# Mutating a minibinder against YafQ

The target is the mRNA interferase toxin YafQ from Escherichia coli.

Target sequence: MIQRDIEYSGQFSKDVKLAQKRHKDMNKLKYLMTLLINNTLPLPAVYKDHPLQSSWKGYRDAHVEPDWILIYKLTDKLLRFERTGTHAALFG

Starting binder sequence: SLERIERLRRRIRELEEQFQEVVREYEEDEDLSEEEDEEYRRRLGIIFLRIVIAMAALMDAIAELQ

Structure prediction before any mutation:
């Protein structure tokens, strides 16, 4: 079993609170995160999981919903949740 | 086992209750300093991650029964 250190950014905490305040279905985000924690890879195709480039090199983008993105980093030793939110909020 | 599954379900329920209590405290406090605001957000982040980790363990335990 791969065991990774699990981290989150300070901005991720703010992103989660905002999603909660906007009444997003937090179970969808939690479920996607459980798949990553359990190393259930590749992610189901519905998440459209893909690597990011340029300023986000080394990070991945998975879609909780069509306009609800999870940005995370995944290495052999680290799973880090960096951001979650709309495309506009994260890339805009 | 079924006992581990039940313990994990109870732990998740307890963590969800803790999360909602911190949310209520945060929303009711009108005179937060920047440091207090950051501390509430940090507490929420920690509890949220603990919920997800417990959920991941629960999914693992359920899969072992199948």
């Amino acid at each position: 079993m791969i065991q990774r250190d699990i981290e989150y950014s300070g901005q991720f905490s703010k992103d989660v609170k905002l999603a909660q305040k906007r009444h997003k279905d937090m179970n969808k985000l939690k479920y996607l995160m459980t798949l990553l924690i359990n190393n259930t890879l590749p992610l189901p195709a519905v998440y459209k999981d893909h690597p990011l480039q340029s300023s986000w090199k080394g990070y991945r983008d998975a879609h909780v919903e069509p306009d609800w993105i999870l940005i995370y980093k995944l290495t052999d030793k680290l799973l880090r949740f960096e951001r979650t939110g709309t495309h506009a909020a994260l890339f805009g | 086992s079924l006992e581990r599954i039940e313990r994990l379900r109870r732990r998740i329920r307890e963590l969800e209750e803790q999360f909602q209590e911190v949310v209520r405290e945060y929303e009711e406090d009108e005179d937060l300093s920047e440091e207090e605001d950051e501390e509430y957000r940090r507490r929420l982040g920690i509890i949220f991650l603990r919920i997800v980790i417990a959920m991941a363990a629960l999914m693992d335990a359920i899969a072992e029964l199948q």

Nothing here is measured in an assay: every structure and every effect on binding is a model's prediction.

## 1. Glycine 45 to alanine

Changing glycine 45 to alanine, in the binder's second helix, gives a mutant that ranks worse than the starting design. Gly45 only grazes the target's Tyr8 and Ser13, whereas alanine presses against both. Two contacts form elsewhere, but three disappear, including a backbone hydrogen bond between binder Ile46 and target Tyr8. The helix may lie so close to YafQ here that even a methyl group displaces it. The starting design remains the running best.

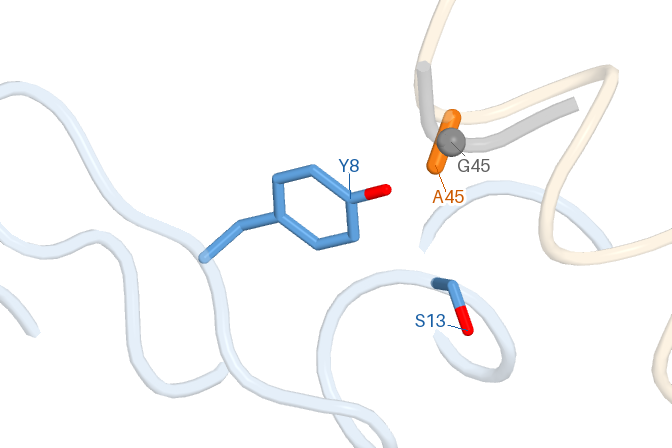
Glycine 45 to alanine, with the old residue in gray, the new one in orange and target Tyr8 and Ser13 in blue. In every panel, a dashed line is a polar contact in that particular model; the text goes by what most predictions agree on, which may be fewer bonds.

## 2. Methionine 59 to threonine

Further along that helix, mutating methionine 59 to threonine makes binding less likely, by the model. Met59 lies against the target's Tyr31 and Thr34; threonine reaches neither and merely brushes Asn38. A short, polar side chain probably cannot cover this patch, so Met59 stays.

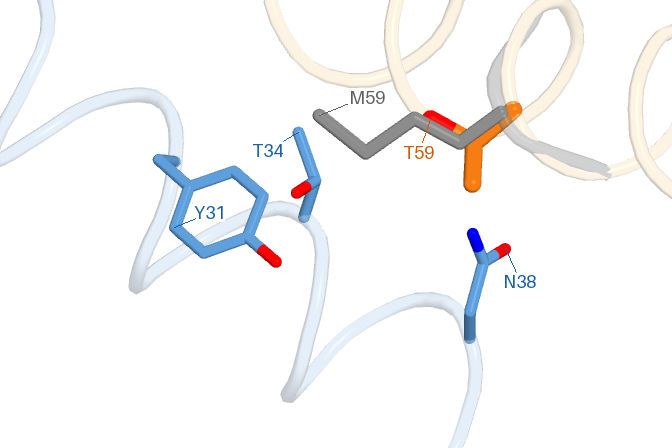
Methionine 59 to threonine, with target Tyr31, Thr34 and Asn38.

## 3. Methionine 59 to alanine

The mutation of methionine 59 to alanine ranks far worse than the running best. The model cannot place this binder reliably, so its contacts cannot be read. The likely cause is that a lone methyl group cannot replace methionine's packing against target Tyr31 and Thr34. The mutation is dropped.

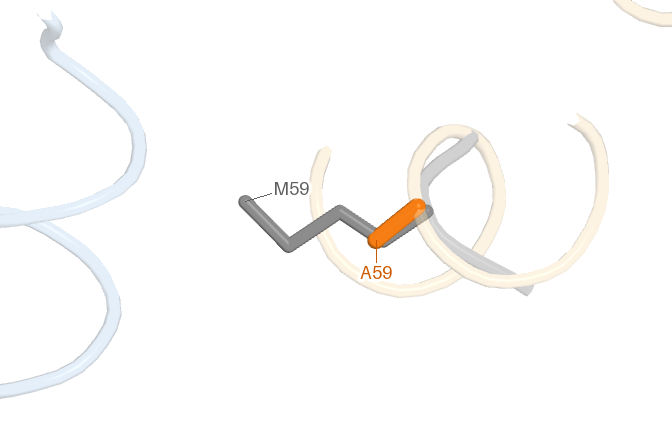
Methionine 59 to alanine, with the old binder laid onto the new pose and no target residue near enough to draw.

## 4. Leucine 49 to methionine

Midway along the second helix, changing leucine 49 to methionine ranks far better. Both residues touch the target's Tyr8 and Phe81, but methionine trades target Ile6 for Met33. Elsewhere, binder Asp37 gains a salt bridge to target Lys17 and binder Arg41 settles against the same lysine, while a few other contacts lapse. An unbranched, flexible chain may fit this hydrophobic site more easily and let the helix reseat. This mutant becomes the running best.

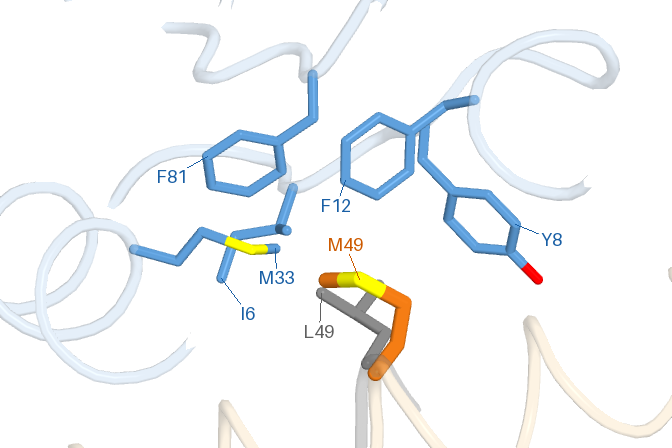
Leucine 49 to methionine, among target Ile6, Tyr8, Phe12, Met33 and Phe81.

## 5. Valine 52 to asparagine

One turn onward, mutating valine 52 to asparagine leaves the design far less likely to bind, by the model. Val52 rests on the target's Lys30 and Met33, while the mutant has no dependable predicted placement. Asparagine is similar in size, but burying its amide without hydrogen-bond partners is presumably costly. Val52 is retained.

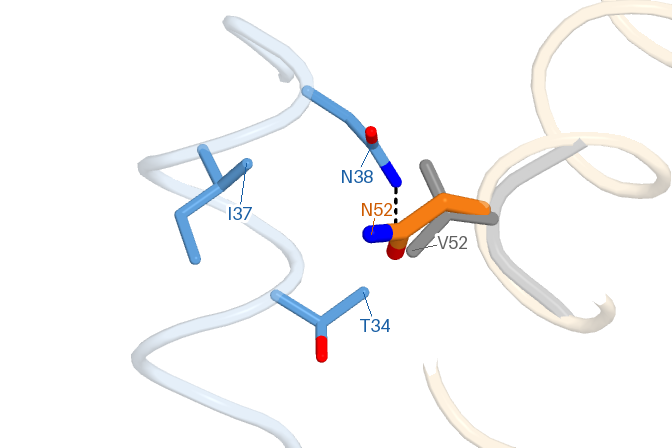
Valine 52 to asparagine, with the old binder laid onto the new pose beside target Thr34, Ile37 and Asn38.

## 6. Methionine 49 to phenylalanine

Changing methionine 49 to phenylalanine ranks worse. The ring keeps the target's Tyr8 and Phe81 but touches Ile6 in place of Met33, just as leucine did. A broad, rigid side chain may be harder to accommodate here, even among aromatic neighbors. The running best keeps Met49.

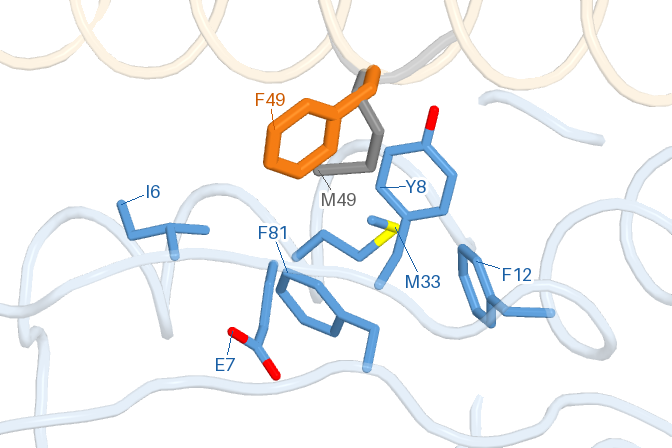
Methionine 49 to phenylalanine, with target Ile6, Glu7, Tyr8, Phe12, Met33 and Phe81.

## 7. Aspartate 60 to arginine

Near the end of the second helix, aspartate 60 to arginine ranks slightly better. Asp60 hardly reaches the target's Met1 and Asn38, whereas arginine lies against Asn38 and hydrogen bonds to it. The small gain could reflect either that closer contact or the removal of a negative charge. Arg60 joins Met49 in the running best.

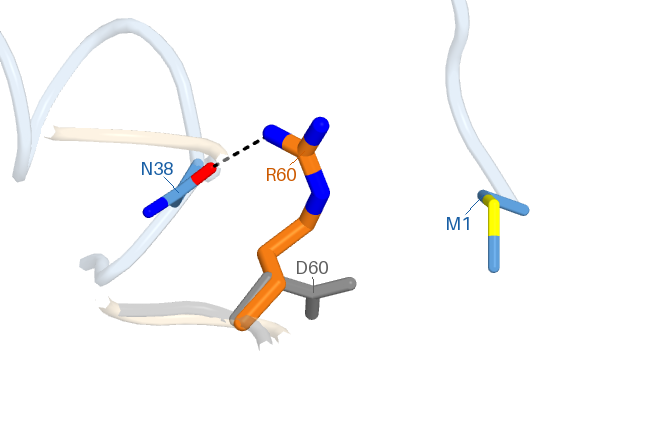
Aspartate 60 to arginine, with target Met1 and Asn38.

## 8. Arginine 60 to asparagine

Mutating arginine 60 to asparagine leaves the ranking about the same. Asparagine gives up the packing against target Asn38 but preserves a hydrogen bond to it, which suggests that neither arginine's length nor its charge is essential. Arg60 stays.

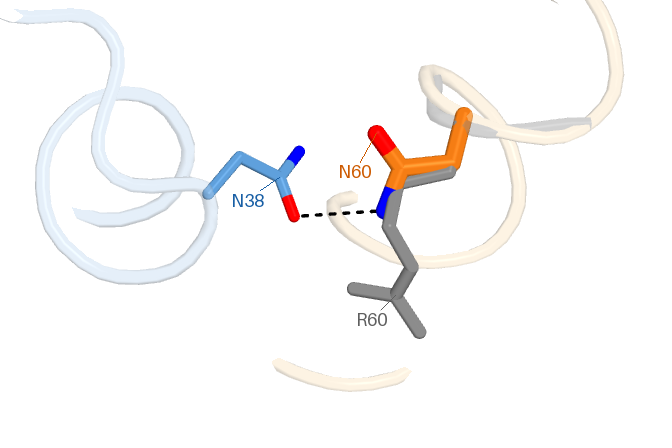
Arginine 60 to asparagine, beside target Asn38.

## 9. Phenylalanine 48 to methionine

In the middle of the second helix, phenylalanine 48 to methionine ranks about level with the running best. Phe48 touches the target's Phe12, Val16, Met26, Leu29, Lys30 and Met33. Methionine retains only Leu29 and Lys30, and binder Met49 also loses target Met33. The contacts do not explain why this costs so little, although the position does remain hydrophobic. Phe48 is kept.

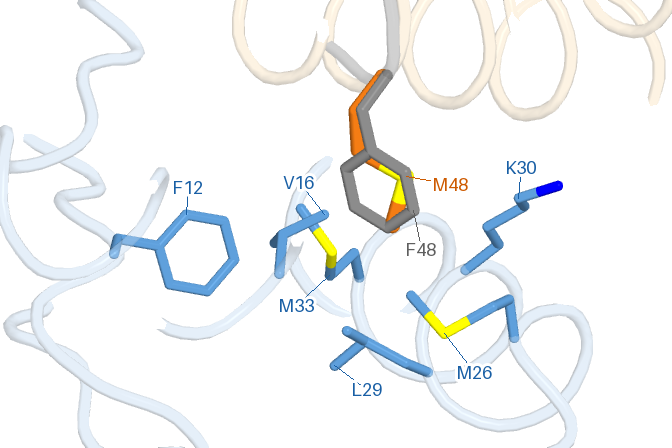
Phenylalanine 48 to methionine, among target Phe12, Val16, Met26, Leu29, Lys30 and Met33.

## 10. Methionine 59 to tryptophan

After a change of methionine 59 to tryptophan, the design is about as likely to bind, by the model. Tryptophan covers the target's Tyr31 and Thr34 as methionine does. Taken with threonine and alanine, this suggests that the patch needs a large hydrophobic side chain but accepts different shapes. Met59 remains.

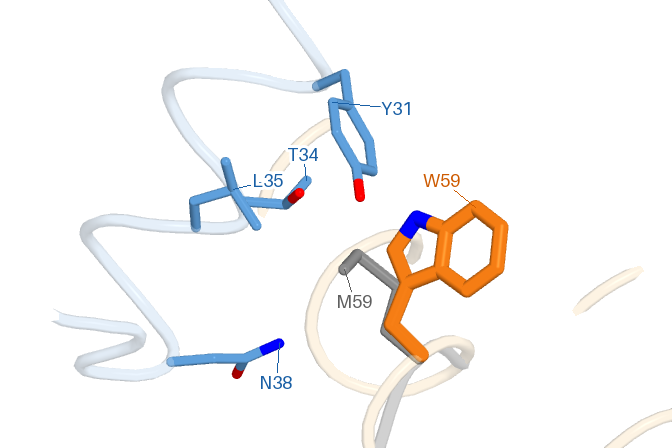
Methionine 59 to tryptophan, with target Tyr31, Thr34, Leu35 and Asn38.

## 11. Isoleucine 51 to glutamate

Also in the second helix, isoleucine 51 to glutamate makes little difference to the ranking. Both side chains lie along the target's Lys30, and glutamate adds a salt bridge to it. The cost of stripping water from the charges may cancel their attraction. The running best keeps Ile51.

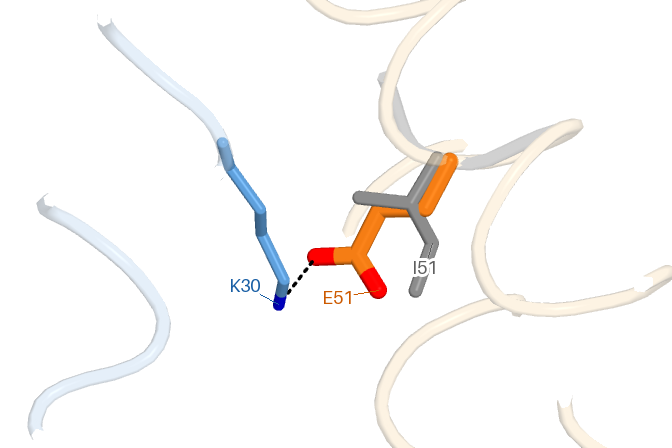
Isoleucine 51 to glutamate, beside target Lys30.

## 12. Arginine 41 to alanine

Earlier in the second helix, mutating arginine 41 to alanine makes binding more likely, by the model. Arg41 sits against the target's Lys14 and Lys17, placing a positive charge beside two others. Alanine still touches both, and binder Glu38 gains a salt bridge to Lys14. Relief of charge repulsion is a plausible explanation. Ala41 is carried forward with Met49 and Arg60.

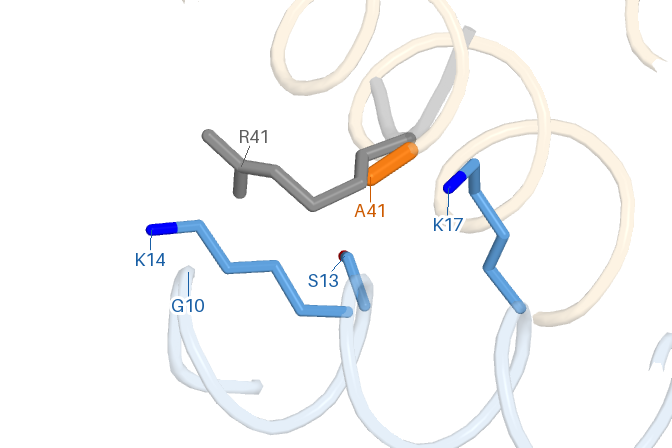
Arginine 41 to alanine, with target Gly10, Ser13, Lys14 and Lys17.

## 13. Methionine 49 to proline

The mutation of methionine 49 to proline ranks about the same as the running best. Proline keeps the target's Tyr8 but loses Met33 and Phe81. Other contacts shift too: binder Ile53 meets target Ile37, and binder Glu38 loses its salt bridge. Since proline also tends to disturb helices, the contacts leave this tolerance unexplained. It does caution against crediting methionine's earlier gain to the contact with target Met33. Met49 stays.

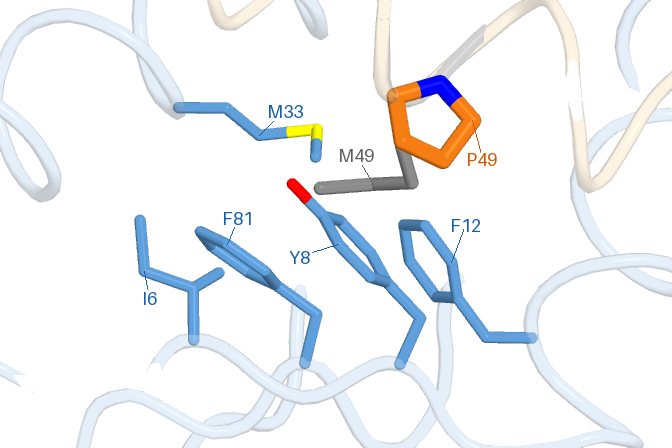
Methionine 49 to proline, among target Ile6, Tyr8, Phe12, Met33 and Phe81.

## 14. Arginine 60 to glutamine

Changing arginine 60 to glutamine leaves the predicted likelihood of binding essentially unchanged. In the running best, Arg60 touches the target's Met1 and Asn38 and hydrogen bonds to the latter. Glutamine only rests against Asn38, so even the hydrogen bond appears dispensable. Arg60 is retained.

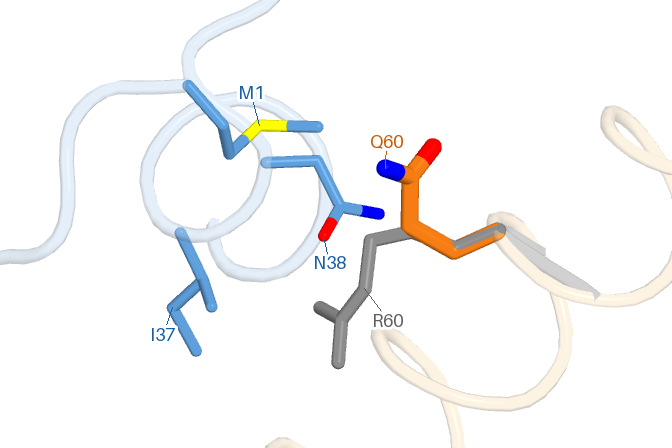
Arginine 60 to glutamine, with target Met1, Ile37 and Asn38.

## The final design

The best design overall combines leucine 49 to methionine, aspartate 60 to arginine and arginine 41 to alanine. It ranks far better than the start, and its interface is predicted with confidence.

Final binder sequence: SLERIERLRRRIRELEEQFQEVVREYEEDEDLSEEEDEEYARRLGIIFMRIVIAMAALMRAIAELQ

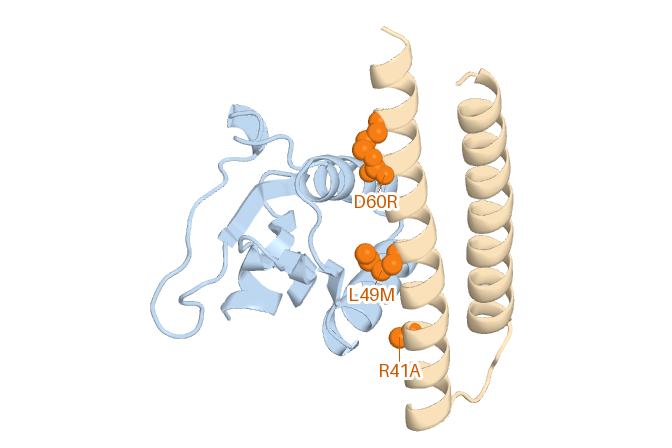
The final complex, with YafQ in pale blue, the binder in pale orange and the side chains that differ from the start as orange spheres.

## What YafQ wants from a binder

The predictions favor a helix with a hydrophobic face, formed here by binder Phe48, Met49, Val52, Met55, Ala56 and Met59. Position 52 prefers nonpolar valine to asparagine. Position 59 needs enough reach to cover target Tyr31 and Thr34, which methionine and tryptophan provide and threonine and alanine do not. Position 48 accepts phenylalanine or methionine. At 49, methionine outranks leucine and phenylalanine, with proline unexpectedly level, while at 45 glycine is preferred even to alanine.

Around this face, the predictions favor attention to charge. The target's Lys14 and Lys17 pair with binder Glu38 and Asp37, and nearby position 41 does better with a small, neutral residue than with arginine. At 60, arginine has a slight edge over aspartate, and either neutral amide serves about as well as arginine. An extra salt bridge from 51 to target Lys30 brings no evident gain. The main things to avoid are a polar residue at 52, a short one at 59, added bulk at 45 and positive charge at 41.